Q: The target is a globin from Marimonas arenosa.

Target sequence: MSMHFNGRLNNCLGKVYACRHEIVDRFYELLFEERPDVKDMFTGDFHKQKEMFSMMIAMLARATATGQGAAEMGNQIREQHEGLDIEPELFIRSGVLLRQAFVDVLGDQIGDFEKVLLTESIGRLTAAAAGRQPCLSAGSDAKNADGGTEG

Starting binder: GEEEEAEREFQQLFRAFFLLFLLLLKAGKEAEENGDKKEKERAKRIFFLFQEYFEPRIKKLFNFFFQ

Predicted starting complex, target first:
């Protein structure tokens, strides 16, 4: 096991970094299965597009795994696209495909806790971008706590 | 500090990237439904220009965060 540094988070991010191209390849496989109509939009400089995406997903994993701001990022995206008439389902499906790509590639290389952390953060980001699940704060956690906390 | 500025720049780049990517998906669906390939080609060109303009900035941020 390569130990880059300081605990589970750094190791998980090191694995995302090391596998970023496989995650992108898997994401596009899933995308083209669901949306064959867009496949020809990614054929020209596709290698360069995948390189760029691989860097973006590694930085996204870092940003959402270390911060409490995944929903805030999503809210800012929602505000920026209000005039663009993008269906909320596009945000959700992109998040589902990306989370599945992470799981498919990293599933046996990181622990279950790290997988949940990454996939839940991506889910919160894309749901907020779609306007589906508002950001939870300490003052608004009672809904889930009432449902799950019997204490 | 430098990390806070890099985080803000990343969030701005990610928002632009994600929205342009979704506009590609939207343009593909609309071209399929309406037969209008001009919108699809326009979206491809915009995304290509984004790639050329933003790639060095994305790479610089990536190296900052993963050095």
């Amino acid at each position: 096991m390569s130990m880059h540094f300081n605990g589970r988070l750094n190791n998980c991010l090191g694995k995302v970094y090391a596998c970023r191209h496989e995650i992108v390849d898997r994401f596009y496989e899933l995308l083209f299965e669901e949306r064959p109509d867009v496949k020809d939009m990614f054929t020209g400089d596709f290698h360069k597009q995948k390189e760029m995406f691989s860097m973006m997903i590694a930085m996204l994993a870092r940003a959402t795994a270390t911060g409490q701001g995944a929903a805030e990022m999503g809210n800012q995206i929602r505000e920026q696209h209000e005039g663009l008439d993008i269906e909320p389902e596009l945000f959700i499906r992109s998040g589902v495909l990306l989370r599945q790509a992470f799981v498919d590639v990293l599933g046996d290389q990181i622990g279950d806790f790290e997988k949940v952390l990454l996939t839940e953060s991506i889910g919160r980001l894309t749901a907020a971008a779609a306007g589906r699940q508002p950001c939870l704060s300490a003052g608004s956690d009672a809904k889930n706590a009432d449902g799950g906390t019997e204490g | 500090g430098e990390e806070e500025e890099a985080e803000r720049e990343f969030q701005q780049l990610f928002r632009a990237f994600f929205l342009l990517f979704l506009l590609l998906l939207k343009a593909g669906k609309e071209a399929e439904e309406n037969g209008d390939k001009k919108e699809k080609e326009r979206a491809k060109r915009i995304f290509f220009l984004f790639q050329e303009y933003f790639e060095p900035r994305i790479k610089k941020l990536f190296n900052f965060f993963f050095q």

A: All structures and outcomes here are computed predictions, not measurements.

Q: How do the binder mutations Phe48Glu, Ile58Val and Phe66Glu affect recognition of the target?

A: Predicted recognition suffers greatly, so the starting design remains our reference. Val58 still meets the same three target methionines, and Glu48 gives up only a faint contact. The likelier cost is Glu66, which keeps target Tyr17 but loses Ala58, Met59 and Arg62.

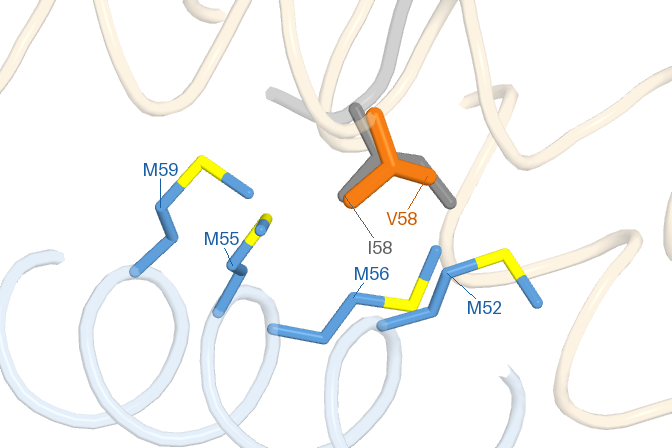
Ile58Val beside target Met52, Met55 and Met56, with the old side chain gray, the new one orange and target residues blue. Dashes in these pictures mark polar contacts in a single prediction; the discussion ignores those that don't recur across predictions.

Q: Would Glu30Arg, Phe48Glu, Gln51Val and Glu55Tyr make it bind any differently?

A: Yes, more strongly in the prediction, and this becomes the reference. Tyr55 trades a salt bridge with target Lys48 for packing across Lys48, Glu51, Met52 and Met55, while Val51 also reaches Lys48. Arg30 and Glu48 only graze the target, so broader nonpolar coverage plausibly explains the gain.

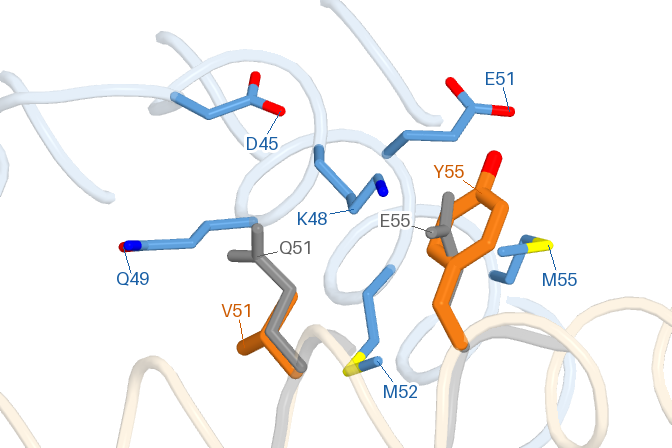
Gln51Val and Glu55Tyr beside target Lys48, Glu51, Met52 and Met55.

Q: With Phe10Thr, Arg15Lys, Leu19Met and Arg30Phe, is the binder stronger or weaker?

A: Weaker, as modelled. Phe10 covers target Met56, Met59, Leu60 and Ala63, whereas the small threonine reaches only Met59. Lys15 loses the hydrogen bond to target Gln80, and Met19 leaves Ile77, Gln80 and Phe91.

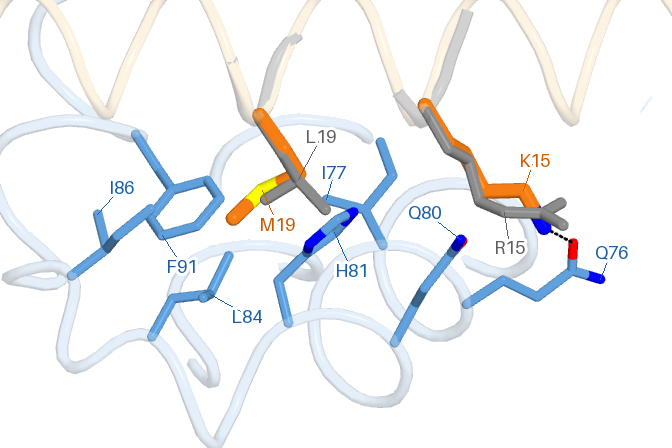
Leu19Met and Arg15Lys beside target Gln76, Ile77, Gln80 and His81.

Q: Is the binder improved by Lys26Arg, Glu32Lys, Val51Gln and Phe66Asn?

A: It appears not; predicted binding worsens. Lys32 removes a like-charge pairing with target Asp37, but Arg26 lacks the salt bridge to Asp85. Gln51 loses target Lys48, and Asn66 loses Ala58 and Met59.

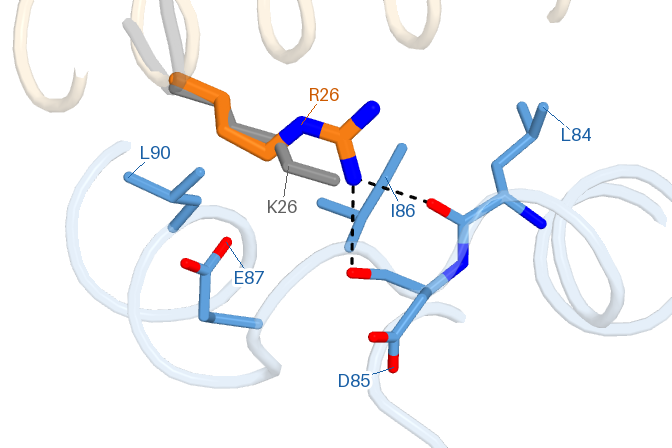
Lys26Arg beside target Leu84, Asp85 and Leu90.

Q: Would ordering Leu23Ile, Val51Gln and Phe66Asn give me a better binder?

A: No, a much worse one is expected. Gln51 and Asn66 shed the same contacts as in the previous step. Ile23 also merely brushes target Ile86, where leucine rests against both Leu84 and Ile86.

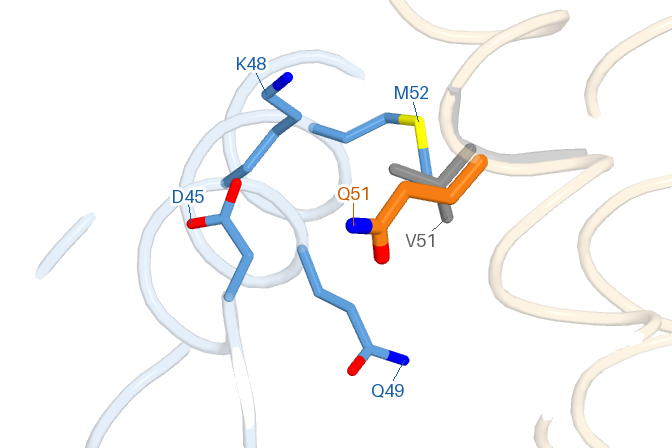
Val51Gln beside target Lys48, Gln49 and Met52.

Q: Quick check on Leu22Ile, Leu24Ala and Gly28Ser: gain, loss or wash?

A: A predicted gain, and the new reference. Where glycine makes only faint contacts, Ser28 hydrogen-bonds to the side chain and backbone of target Asp37 and nestles against Val38 and Met41. That may outweigh Ile22 losing target Ile86 and Ala24 retreating from Met41 and Phe42, though no mutation is isolated.

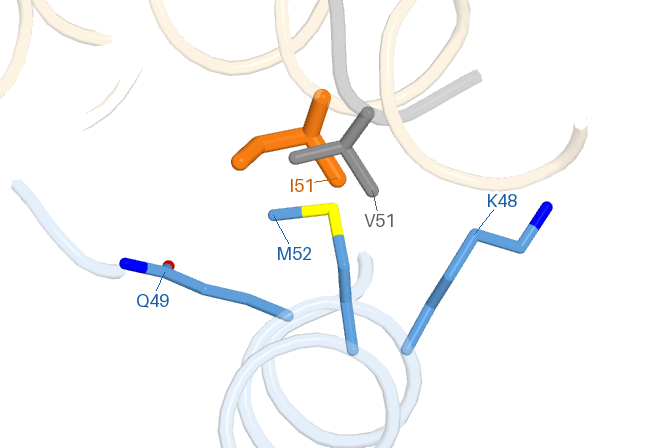
Val51Ile beside target Lys48, Gln49 and Met52.

Q: That passes over a step that comes just before it. Against the previous reference, still carrying Leu22, Leu24 and Gly28, are Ala43Phe, Lys44Ser, Val51Ile and Lys59Arg a gain, loss or wash?

A: A predicted loss. Ser44 adds a hydrogen bond to target Met41's backbone and Arg59 a salt bridge to Glu51. However, Ile51 loses target Met52, and binder Phe18 and Leu19 both leave target Phe91. These mutations are dropped, and the reference from here is the design with Ile22, Ala24 and Ser28.

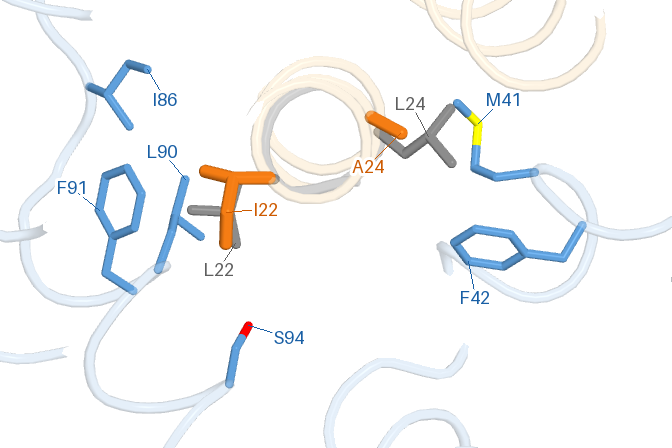
Leu22Ile and Leu24Ala beside target Met41, Phe42, Leu90 and Phe91.

Q: What do Leu19Gln, Lys44Met and Phe65Gln do to recognition?

A: It suffers badly in the prediction, and the binder sits differently. Gln19 exchanges packing against target Gln80 and His81 for a backbone hydrogen bond. Met44 loses hydrogen bonds to target Asp40 and Thr43, and Gln65 leaves Met59 and Arg62. The shift makes blame hard to assign.

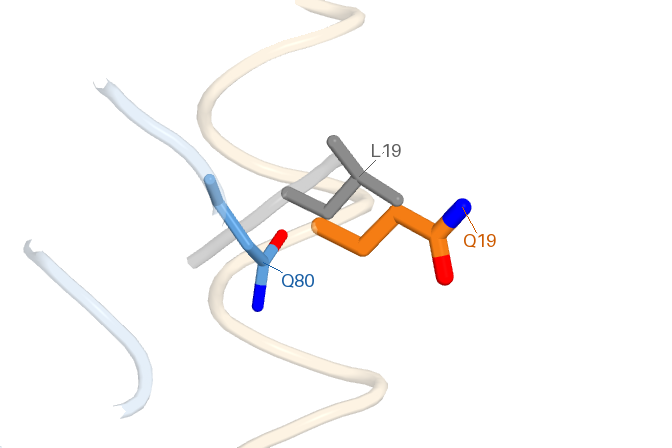
Leu19Gln beside target Gln80, with the old binder laid onto the new pose.

Q: Would Ile22Leu, Lys40Asn, Phe50Asn and Lys59Gln change binding?

A: Yes, it is computed to weaken. Leu22 regains target Ile86, but Asn40 loses the salt bridge to Asp40 and the hydrogen bond to Asp37's backbone. Asn50 also lets go of target Met52.

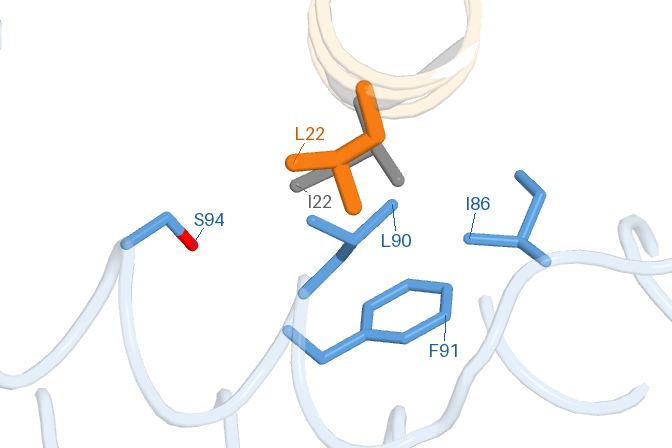
Ile22Leu beside target Ile86, Leu90 and Phe91.

Q: Stronger or weaker with Phe17Leu, Leu25Tyr and Lys59Ser?

A: Far weaker, by prediction. Leu17 loses target Phe53, and Tyr25 exchanges target Phe42 for packing against Arg35 and Leu90. Binder Ser28 loses both hydrogen bonds to target Asp37, perhaps displaced by the bulky tyrosine nearby.

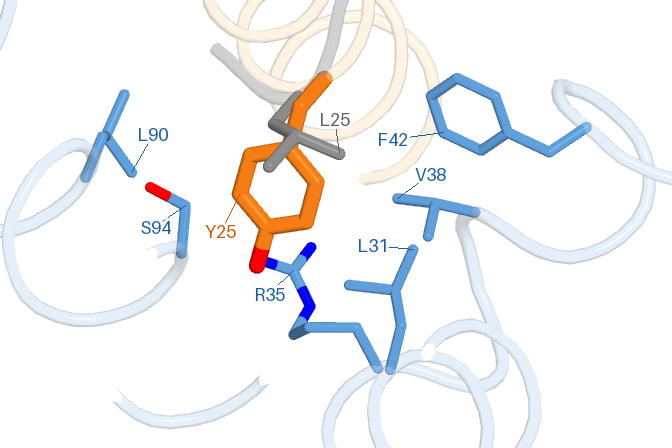
Leu25Tyr beside target Leu31, Arg35, Val38 and Leu90.

Q: Do Arg15His, Ser28Tyr and Phe62Val improve the binder?

A: Apparently not; modelled binding falls sharply. His15 loses the hydrogen bond to target Gln76, Tyr28 loses both to Asp37, and the shorter Val62 no longer reaches target Arg20.

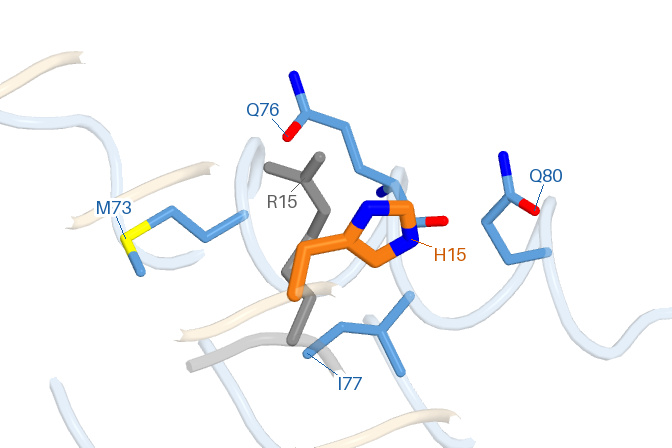
Arg15His beside target Met73, Gln76, Ile77 and Gln80.

Q: Would I get a better binder by ordering Phe18Met, Leu23Glu and Phe47Ile?

A: No, a far worse one is predicted. Met18 keeps target Phe91 but loses Ile77, Leu125 and Thr126. Charged Glu23 abandons target Ile86, and Ile47 loses Phe42 and only skims Gln49, so three patches thin at once.

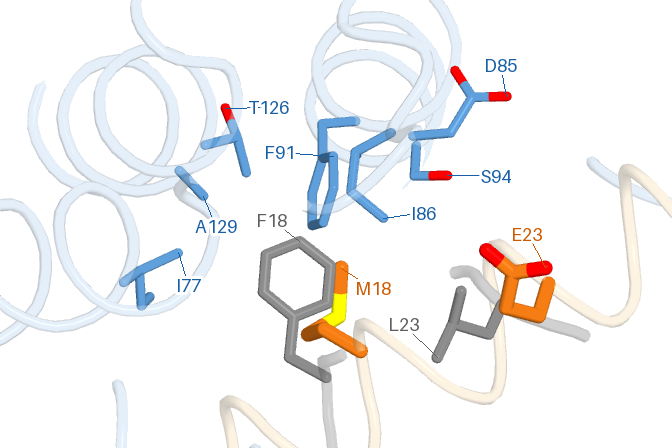
Phe18Met and Leu23Glu beside target Ile77, Ile86, Phe91 and Thr126.

Q: Ile22Leu, Lys29Pro and Phe65Leu: gain, loss or wash?

A: A large computed loss. Leu22 regains target Ile86 and Leu65 loses Arg62, modest changes for such a drop. Pro29 meets target Arg35, but proline cannot donate a backbone hydrogen bond and may distort the binder's first helix.

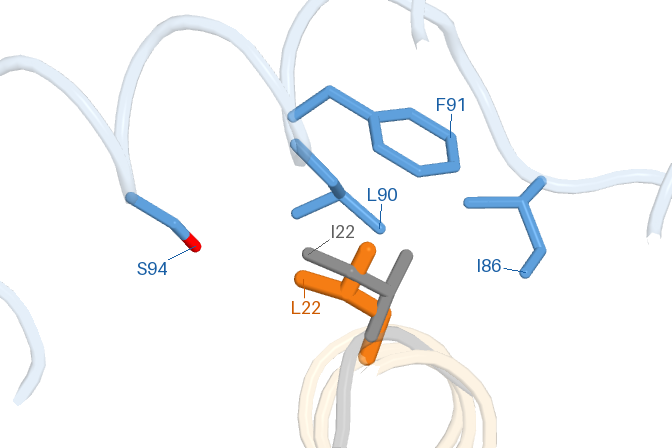
Ile22Leu beside target Ile86, Leu90 and Phe91.

Q: How does recognition respond to Leu13Tyr, Phe18Ile and Ile22Val?

A: It looks essentially the same in the prediction, so the reference stays. Tyr13, like leucine, hardly reaches target Met56. Ile18 loses target Leu125 and Thr126 but holds Ile77 and Phe91, and Val22 keeps Leu90 and Phe91. Smaller hydrophobic side chains seem tolerable here.

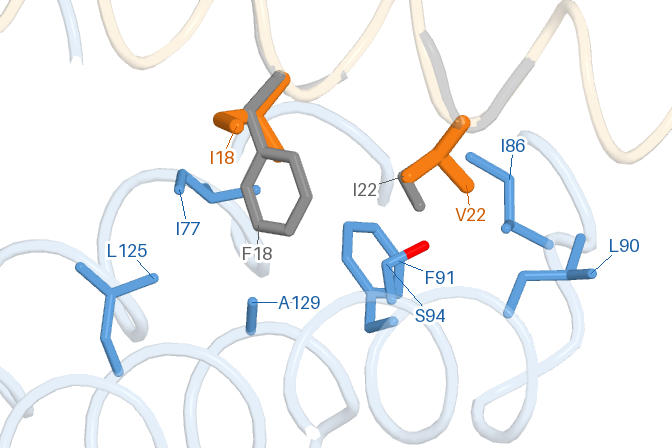
Phe18Ile and Ile22Val beside target Ile77, Leu90 and Phe91.

Q: Would Gln11Ser, Phe21Tyr and Val51Tyr bind differently from the reference?

A: Yes, more weakly as modelled. Tyr51 keeps valine's partners, but Ser11 nearly loses target Met73 and Tyr21 loses Phe42. The added hydroxyl may sit poorly near the target's nonpolar Phe27 and Leu31.

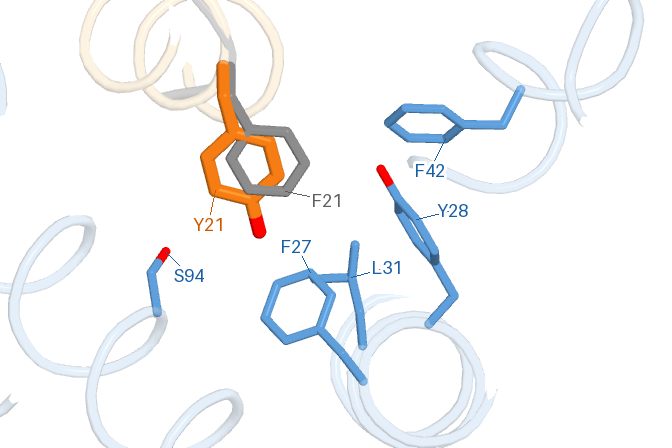
Phe21Tyr beside target Phe27, Leu31 and Phe42.

Q: Would you call it stronger or weaker with Leu13Met, Ala24Glu, Glu48Asn and Phe62Arg?

A: Weaker, according to the prediction. Met13 and Glu24 add packing, but Arg62 in the binder loses target Arg20 and Met59. A positive charge probably suits that arginine-bordered patch less well than an aromatic ring.

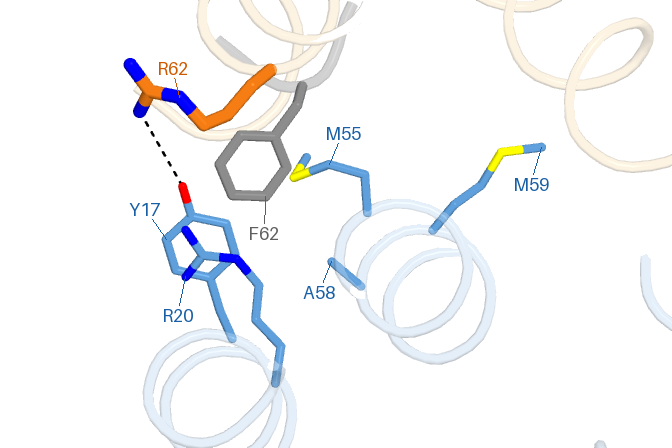
Phe62Arg beside target Tyr17, Arg20, Met55 and Met59.

Q: Is it improved by Ser28Phe, Glu32Asn, Ile58Met and Phe62Val?

A: It seems not; computed binding worsens. Asn32 gains a hydrogen bond to target Asp37 and Met58 reaches Met59. However, Phe28 forfeits serine's two bonds to Asp37, and Val62 loses target Arg20 and Met59.

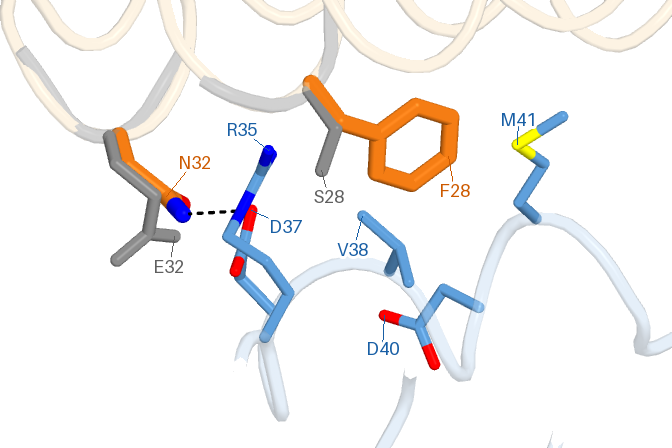
Ser28Phe and Glu32Asn beside target Asp37, Val38, Asp40 and Met41.

Q: Would ordering Glu3Met, Glu7Met, Phe18Tyr and Glu32Ser get me something better?

A: No, an equivalent binder is expected, and the reference stands. Glu3 and Glu7 give up their salt bridges to target Arg62, possibly offset by Met7 meeting Ala63. Tyr18 retains target Ile77, Phe91 and Leu125, while Ser32 just grazes Asp37.

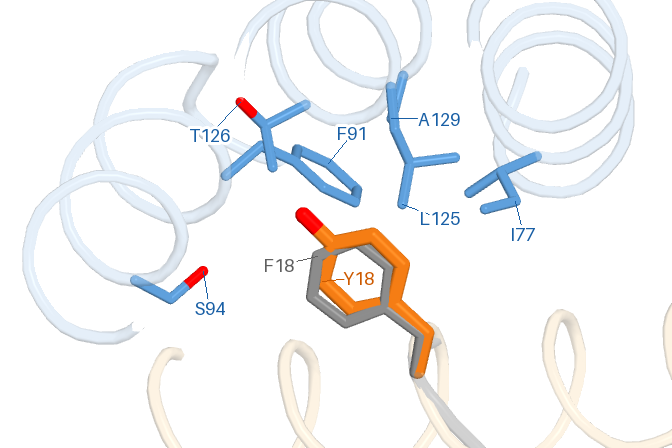
Phe18Tyr beside target Ile77, Phe91 and Leu125.

Q: Which design is best overall?

A: The one carrying Leu22Ile, Leu24Ala, Gly28Ser, Glu30Arg, Phe48Glu, Gln51Val and Glu55Tyr. It is predicted to bind far better than the start, with a confidently modelled interface.

Its sequence: GEEEEAEREFQQLFRAFFLLFILALKASKRAEENGDKKEKERAKRIFELFVEYFYPRIKKLFNFFFQ

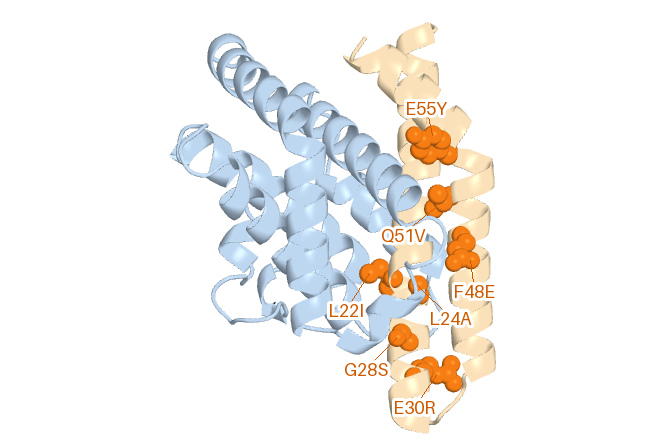
The whole final complex, with the target pale blue, the binder pale orange and side chains that differ from the start as orange spheres.

Q: What does this target want from a binder?

A: The predictions favor a broad hydrophobic face across both binder helices. Phe10, Phe14, Phe17 and Ile58 cover the target's methionine-rich stretch from Met52 to Leu60, with binder Val51 and Tyr55 extending the coverage. Binder Phe62, Phe65 and Phe66 gather around target Met59, while Phe21 and Leu25 meet target Leu31 and Phe42.

At the polar edge, they favor a small hydrogen-bonding Ser28, plus Lys40 and Lys44, facing target Asp37 and Asp40. Binder position 18 tolerates isoleucine or tyrosine, position 22 tolerates valine, and the salt bridges from positions 3 and 7 look replaceable.

Designs fare worse with polar or smaller replacements at binder positions 10, 62, 65 and 66, bulky rings at 25 or 28, or proline at 29. Because the mutations come in groups, each of these preferences is an inference.